The target is DNA damage-inducible protein from Enterobacteriaceae.

Target sequence: MRINITLDKEQKIGQQIVDAFQNELTRKVRCAFPTTRVTVKKGSVTGVELLGFDKESDREALDGILQEVWEDEGWR

Starting antibody Fv, numbered sequentially along each chain: VH: EVQLVESGGGLVQPGGSLRLSCAASGFKIFIYAMHWVRQAPGKGLEWVASIMPMFDDKSYADSVKGRFTISADTSKNTAYLQMNSLRAEDTAVYYCARGMEDSGNSIITLENNPFGYWGQGTLVTVSS VL: DIQMTQSPSSLSASVGDRVTITCRASQSISSYLAWYQQKPGKAPKLLIYSASTLQSGVPSRFSGSRSGTDFTLTISSLQPEDFATYYCQQYYDTPYTFGQGTKVEIK

Predicted complex (target, then binder):
């Protein structure tokens, strides 16, 4: 199971923020989905990929974790 | 299960305002592109506006720029369309839609997604 | 803006018929083309995305194809539940635009 996030490379988001987000998201996701790989990068095509998650309840849980981590400023 | 429920439609005079809501359940709107699409009575579909809440990325059709504002409240899991300076040609059913690709095993919310889920719509009538 | 020219505007067909609807983009949209089905009083339903990929839960009698800027929706054997209006839509670039629709009616 994998989560890939591509942030807009044209936004002013420093690599330190990208790395911190990846680390915190990995930690939070693995509390519920222990074997999940999380990759966060900058690129031209922005968005999220939830790969290998076929249950709607798991997808909704991941949506919530992504929102919680992104909106929490404590890890930055 | 994924649901989108539009509300806030009604009868309004030209120059008036309405705010439409799209309440989402079964998913969090945060990572998804959310769209408003309208359909005038007996007419085809017209895209109105889009937002990607995670990136606060908004876009509008030329016909509504400066008059309509799309927004999202992720704490309420709801997208909004604030419609000001309404005109008779804004009379339509307004649909909320979620942009995503769903292969059954994976979800992809990259830019330029098809509109995979739609609400039932809410009718806005602008008439004097 | 990218215009989507859809044809025909309407057609009459019988159950079991092969039905073809076409859509032309005014410029290249790669494969960022979707097909929707809409029944009276209902929201549109996604059938095909990326020009030829069938949405989950859509019957295999629906198919899509691309040749350059020309796109085709095909229903291989029309069923009673397929009488509806069909729209193409480009999602390559804003403003996202729809074709004007094709009404498929009972002959």
């Amino acid at each position: 199971m994998r989560i890939n996030i591509t942030l807009d490379k044209e936004q002013k988001i420093g690599q330190q923020i990208v790395d911190a987000f990846q680390n915190e998201l990995t930690r939070k996701v693995r509390c519920a989905f222990p074997t999940t790989r999380v990759t966060v990068k900058k690129g031209s095509v922005t968005g999220v990929e939830l790969l290998g998650f076929d249950k709607e309840s798991d997808r909704e849980a991941l949506d919530g974790i992504l929102q919680e981590v992104w909106e929490d400023e404590g890890w930055r | 299960e994924v649901q989108l429920v539009e509300s806030g439609g009604g009868l309004v005079q030209p120059g008036g305002s309405l705010r439409l809501s799209c309440a989402a359940s079964g998913f969090k709107i945060f990572i998804y592109a959310m769209h408003w699409v309208r359909q005038a009575p007996g007419k085809g579909l017209e895209w109105v506006a889009s937002i990607m809440p995670m990136f606060d990325d908004k876009s509008y059709a030329d016909s509504v720029k400066g008059r309509f504002t799309i927004s999202a409240d992720t704490s309420k899991n709801t997208a909004y369309l604030q419609m000001n300076s309404l005109r008779a040609e804004d009379t339509a059913v307004y649909y909320c839609a979620r942009g995503m690709e769903d292969s059954g095993n994976s979800i992809i919310t990259l830019e330029n997604n098809p509109f995979g889920y739609w609400g039932q719509g809410t009718l806005v009538t602008v008439s004097s | 803006d990218i215009q989507m020219t859809q044809s025909p505007s309407s057609l009459s067909a019988s159950v079991g018929d092969r039905v073809t609807i076409t859509c032309r983009a005014s410029q290249s949209i790669s494969s960022y083309l979707a097909w929707y089905q809409q029944k009276p009083g209902k929201a549109p339903k996604l059938l095909i995305y990326s020009a030829s990929t069938l949405q989950s839960g859509v019957p295999s009698r629906f198919s899509g194809s691309r040749s350059g800027t020309d796109f085709t929706l095909t229903i291989s054997s029309l069923q009673p539940e397929d009488f509806a209006t069909y729209y193409c839509q480009q999602y390559y670039d804003t403003p996202y635009t729809f074709g004007q629709g094709t009404k498929v009616e009972i002959k």

Every structure and outcome below comes from computation, with no experimental measurement behind it.

## Variant 1: K28R, I107L and L110Y

Heavy-chain K28, in CDR-H1, meets target D63, while CDR-H3 residues I107 and L110 touch target L50 and R59, and V45 and G47, respectively. What happens with K28R, I107L and L110Y together?

The variant ranks better and becomes the current lead. R28 lies against target D63 and G64, L107 adds side-chain packing to the backbone bond with L50, and Y110 reaches E49 with a hydrogen bond. Any of these could contribute.

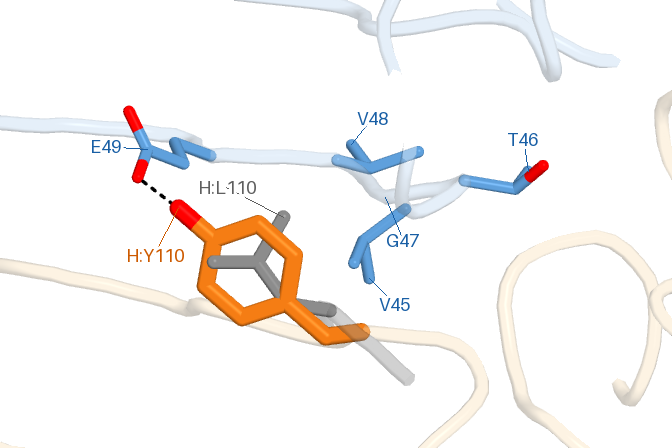
Heavy-chain L110Y beside target V45 to E49, with the old side chain gray, the new one orange and the target blue. Each close-up shows one of several predicted models, with close polar atoms joined by dashes; the text counts only contacts that most of the models share.

## Variant 2: R28Q, L107W and Y110N

Heavy-chain R28 touches target D63 and G64, L107 rests on L50 and R59, and Y110 spans V45, G47 and E49. How do R28Q, L107W and Y110N fare?

They rank far worse, and no reliable binding arrangement emerges. Tryptophan may crowd its site, or asparagine may fall short of target E49, but the effects cannot be separated.

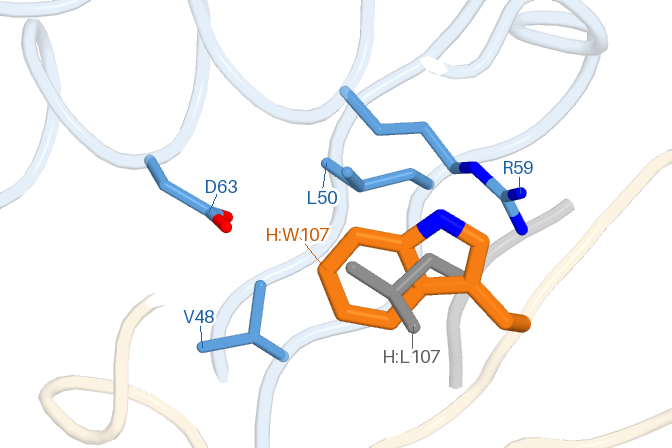
Heavy-chain L107W with target V48, L50, R59 and D63.

## Variant 3: D57V

Heavy-chain D57, in CDR-H2, hydrogen-bonds to target T46 and sits near the acidic D8. What does D57V do?

It is predicted to improve binding and is carried forward. Valine packs against target Q11 and T46. Removing a repulsion between negative charges probably outweighs the lost hydrogen bond, although heavy-chain E111 now lies near target D8.

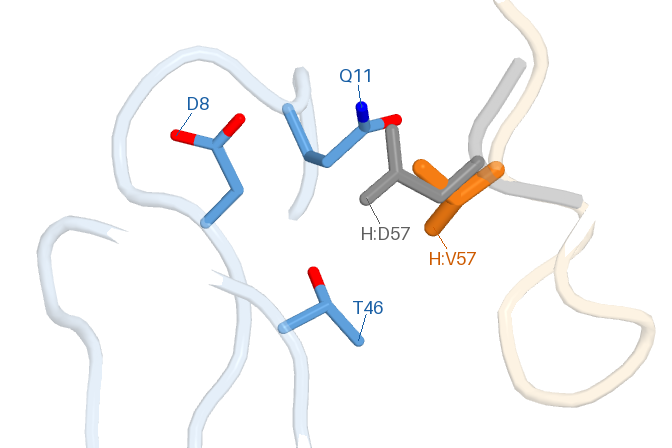
Heavy-chain D57V with target D8, Q11 and T46.

## Variant 4: F55L, I108L and T109S

Heavy-chain F55 nestles among target I5, L7, I13, F21 and W70. I108 touches target E49 and L51, and T109 pairs its backbone with V48. What follows from F55L, I108L and T109S?

The variant is far inferior by the score, and its placement is uncertain. Leucine may underfill the hydrophobic site, while losing β-branching at heavy-chain 108 and 109 may loosen the strand-like pairing.

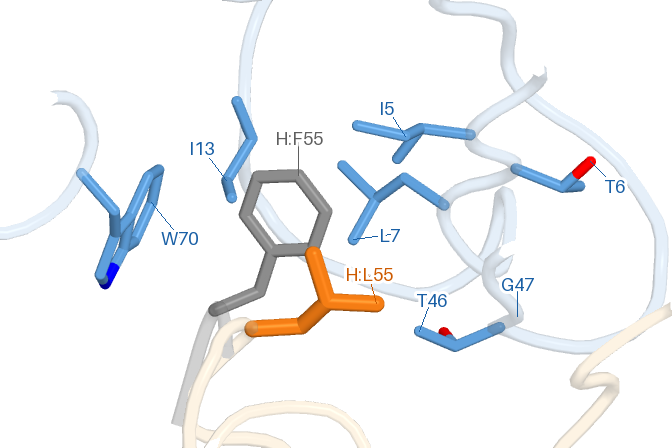
Heavy-chain F55L, laid onto the earlier design's pose, with target I5, L7, I13 and W70 among the residues drawn.

## Variant 5: I31L, E111K and N112L

Heavy-chain I31 contacts target V48 and D63. E111 bonds to the backbone of target T46 and lies near D8, while N112 grazes V45. How do I31L, E111K and N112L compare?

This is expected to be a much weaker binder. L31 trades target V48 for L66, L112 still just brushes V45, and K111 loses the bonds to T46 without forming a salt bridge to D8. Losing that anchor may matter, though no mutation is tested alone.

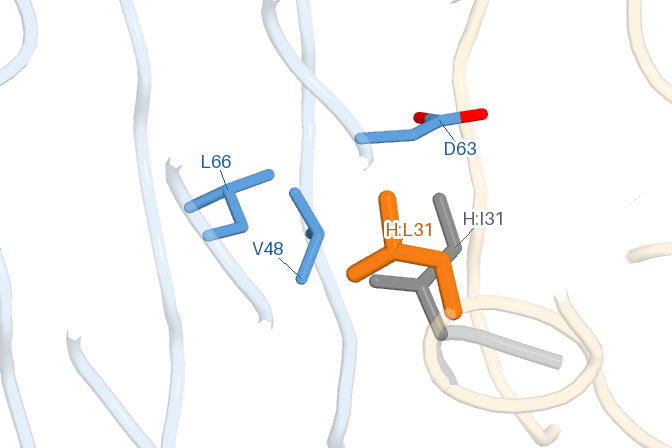
Heavy-chain I31L with target V48, D63 and L66.

## Variant 6: R28M, F30Y and L107N

Heavy-chain R28 touches target D63, F30 lies on helix residues L66, Q67 and W70, and L107 meets L50. What comes of R28M, F30Y and L107N?

The combination is computed to be highly unfavorable, with no dependable model of the complex. A polar asparagine against target L50 is one plausible cause among the three changes.

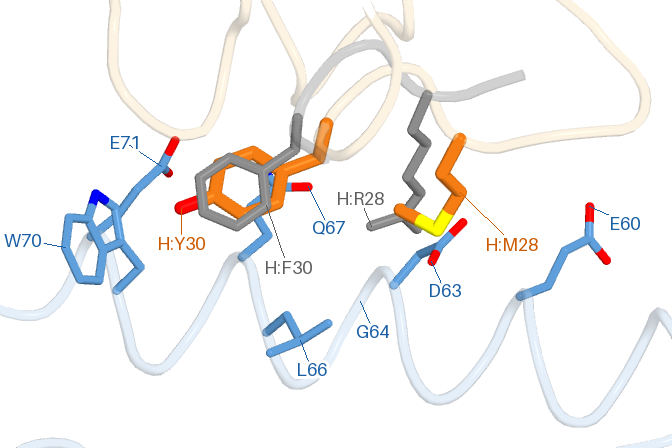
Heavy-chain F30Y and R28M with target residues including D63, L66, Q67 and W70.

## Variant 7: L107D

Heavy-chain L107 engages target L50 through both backbone and side chain, with the basic R59 nearby. What does L107D do alone?

It ranks far worse, and the antibody cannot be placed with confidence. Burying a carboxylate against leucine probably costs more than any attraction to target R59 returns.

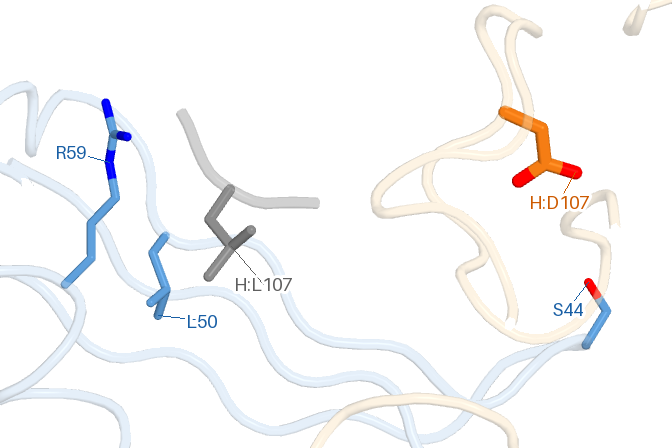
Heavy-chain L107D, laid onto the earlier design's pose, with target S44, L50 and R59.

## Variant 8: N105G

Heavy-chain N105, in CDR-H3, makes backbone hydrogen bonds with target G52 and F53 and touches D54. Does N105G change the picture?

It is predicted to impair binding. G105 gives up those contacts and bonds to target R59 instead. Glycine's flexibility may let the loop slip, so even backbone bonds can depend on the side chain.

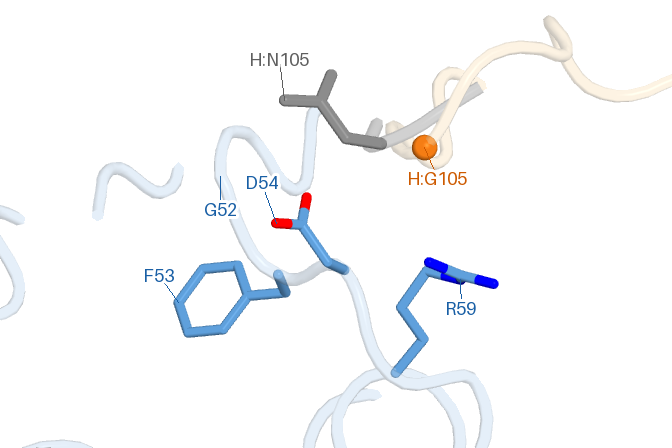
Heavy-chain N105G with target G52, F53, D54 and R59.

## Variant 9: F30L, I31V and N105Q

Heavy-chain F30 covers target L66, Q67 and W70, I31 touches V48 and D63, and N105 meets G52 to D54. How do F30L, I31V and N105Q perform?

They rank far worse and yield no trustworthy docking. Smaller CDR-H1 side chains may leave gaps, or glutamine may disturb CDR-H3, but there are no reliable contacts to tell.

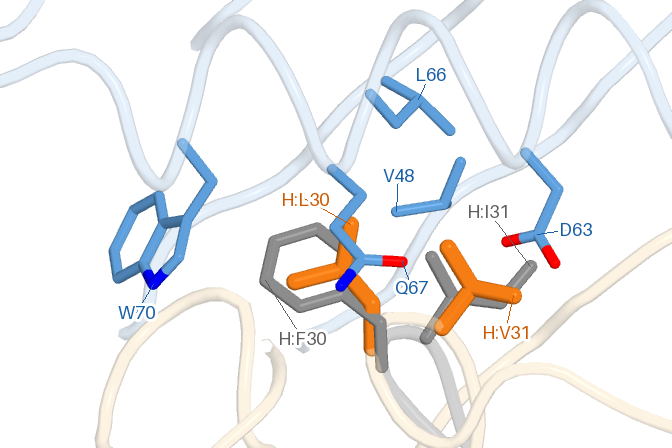
Heavy-chain F30L and I31V with target V48, D63, L66, Q67 and W70.

## Variant 10: M52F

Heavy-chain M52, in CDR-H2, rests against target T46. What is the effect of M52F?

The variant is superior by the score and becomes the current lead. F52 keeps target T46 and reaches V48, and heavy-chain S106 bonds to the backbone of target G52. The broad, rigid ring probably covers this surface more fully than methionine.

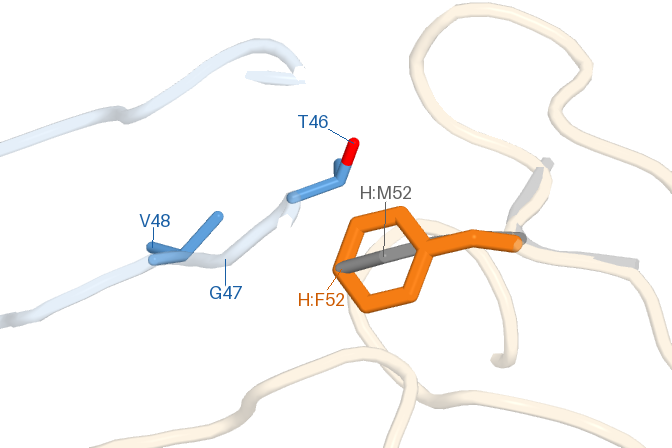
Heavy-chain M52F with target T46, G47 and V48.

## Variant 11: Y32R, S106V and Y110W

Heavy-chain Y32 skims target D63, S106 touches L51 and bonds to G52, and Y110 lies along V45 to G47 and bonds to E49. What do Y32R, S106V and Y110W bring?

They are predicted to impair binding greatly, and the antibody shifts on the target. R32 gains a salt bridge to target D63 and V106 moves to L50 and R59, but W110 keeps only a glancing contact with T46. The salt bridge apparently cannot offset the disturbed CDR-H3 fit.

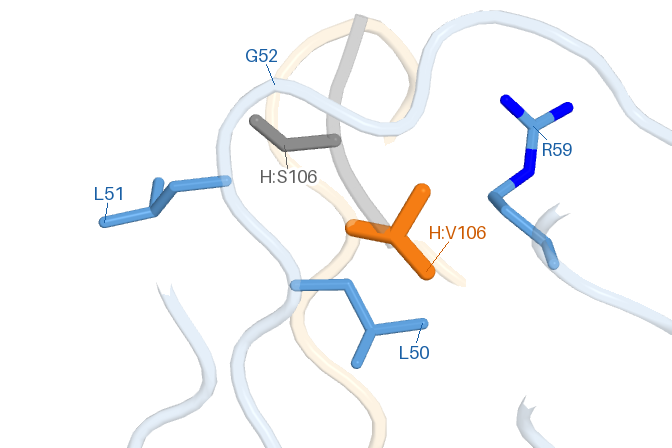
Heavy-chain S106V with target L50, L51, G52 and R59.

## Variant 12: L107A

Heavy-chain L107 packs against target L50 and R59 and pairs with the L50 backbone. What happens with L107A?

A much weaker binder is expected. Alanine keeps the backbone bond and the R59 contact but loses the packing on target L50, and heavy-chain F55 loses target I5 and F21. As with aspartate, the missing hydrophobic bulk seems to be the problem.

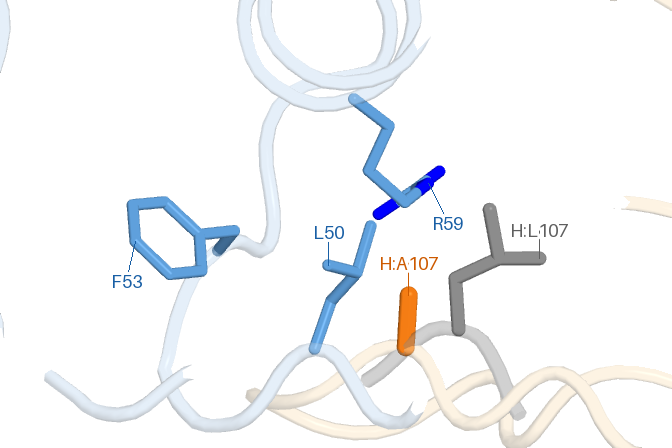
Heavy-chain L107A with target L50, F53 and R59.

## Variant 13: K58I

Heavy-chain K58, in CDR-H2, makes no consistent contact with the target. Does K58I matter?

It ranks about the same, so the current lead stays. Isoleucine also remains clear of the target, which probably explains the indifference.

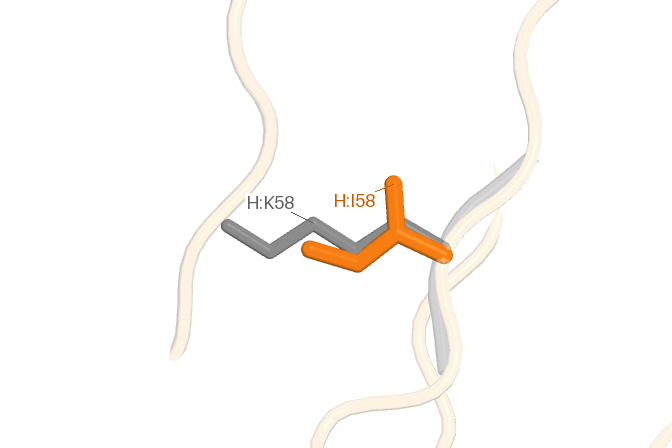
Heavy-chain K58I, with no target residue close enough to draw.

## Variant 14: T109V

Heavy-chain T109 pairs its backbone with target V48. How does T109V compare?

Predicted binding is essentially unchanged, and the mutation is not kept. Valine preserves the pairing and has a similar branched shape, suggesting that the hydroxyl is dispensable.

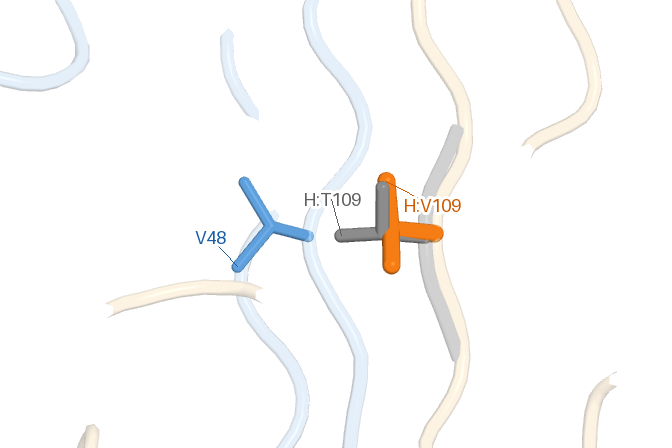
Heavy-chain T109V with target V48.

## Variant 15: G104I

The backbone of heavy-chain G104, in CDR-H3, hydrogen-bonds to target R59. What does G104I change?

The variant scores about level with the current lead, which stays. I104 has no lasting target contact, so the bond to R59 appears to contribute little.

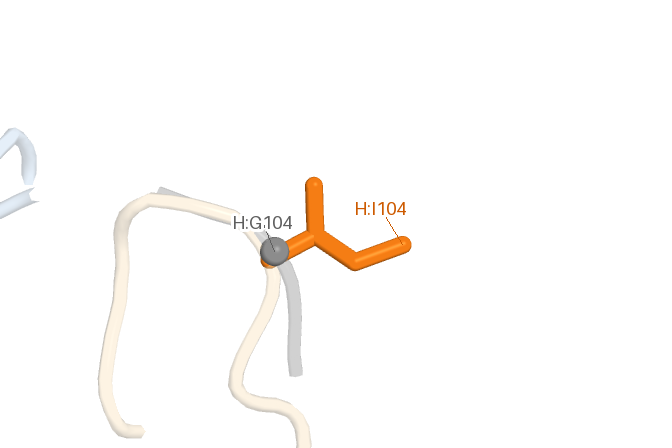
Heavy-chain G104I, with no target residue near enough to show.

## Variant 16: F30Q

Heavy-chain F30 lies across target L66, Q67 and W70. What is the result of F30Q?

It is computed to be roughly neutral and is not carried forward. Q30 hydrogen-bonds to target Q67, and heavy-chain M54 picks up contacts with target Q67 and W70. These may compensate for the lost aromatic packing.

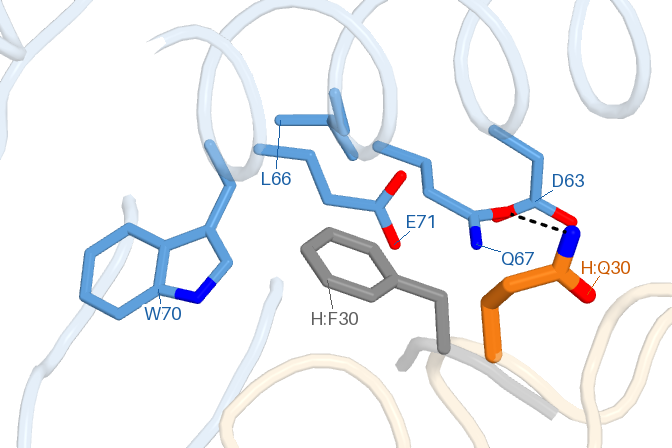
Heavy-chain F30Q with target D63, L66, Q67, W70 and E71.

## Variant 17: F52L

Heavy-chain F52 touches target T46 and V48. How does F52L fare?

It ranks worse, so phenylalanine stays. Leucine, like the original methionine, touches target T46 without reaching V48, which suggests that the ring's reach matters more than hydrophobicity alone.

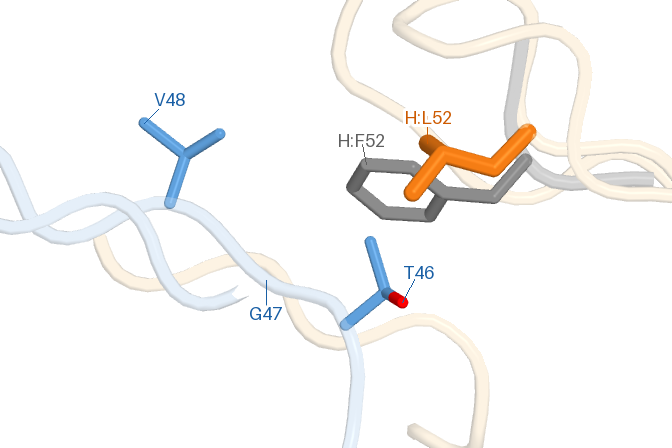
Heavy-chain F52L with target T46, G47 and V48.

## The final design

Variant 10 is the best overall. It carries heavy-chain K28R, M52F, D57V, I107L and L110Y, leaves the light chain unchanged, and ranks far better than the start, with a confidently predicted interface.

Final sequence: VH: EVQLVESGGGLVQPGGSLRLSCAASGFRIFIYAMHWVRQAPGKGLEWVASIFPMFDVKSYADSVKGRFTISADTSKNTAYLQMNSLRAEDTAVYYCARGMEDSGNSLITYENNPFGYWGQGTLVTVSS VL: DIQMTQSPSSLSASVGDRVTITCRASQSISSYLAWYQQKPGKAPKLLIYSASTLQSGVPSRFSGSRSGTDFTLTISSLQPEDFATYYCQQYYDTPYTFGQGTKVEIK

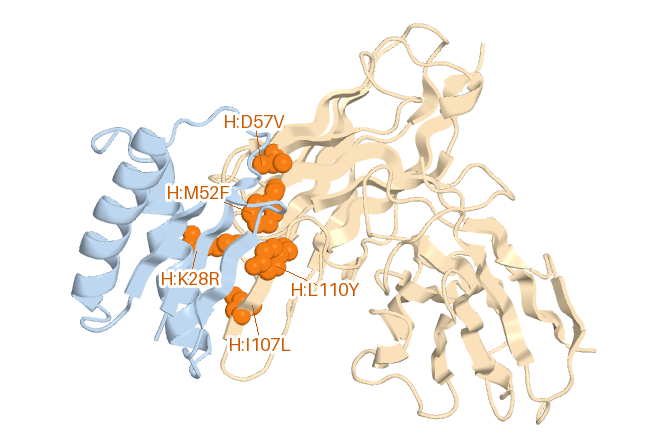
The final complex, with the target pale blue, the binder pale orange and the side chains that differ from the start as orange spheres.

## What this target wants

The predictions favor a heavy-chain CDR-H3 that pairs its backbone along target T46 to F53, through N105, L107, T109 and E111. Heavy-chain 107 needs a substantial aliphatic side chain against target L50, and both alanine and aspartate are computed to be very costly. Asparagine is preferred to glycine at 105, while threonine and valine serve equally at 109. Y110, reaching target E49, belongs to the best design, though it was never tested alone.

In heavy-chain CDR-H2, the predictions favor phenylalanine at 52 to span target T46 and V48, and valine over an acid at 57, near target D8. Heavy-chain M54 and F55 occupy the hydrophobic patch around target I5 and F21, although their individual importance is not isolated. Heavy-chain R28 and I31 meet the target helix at D63, and positions 30, 58 and 104 tolerate the single changes tried.

The predictions argue against shrinking the hydrophobic anchors at heavy-chain 52 and 107, loosening CDR-H3 at 105, or counting on a new charge pair to make up for lost packing and backbone bonds.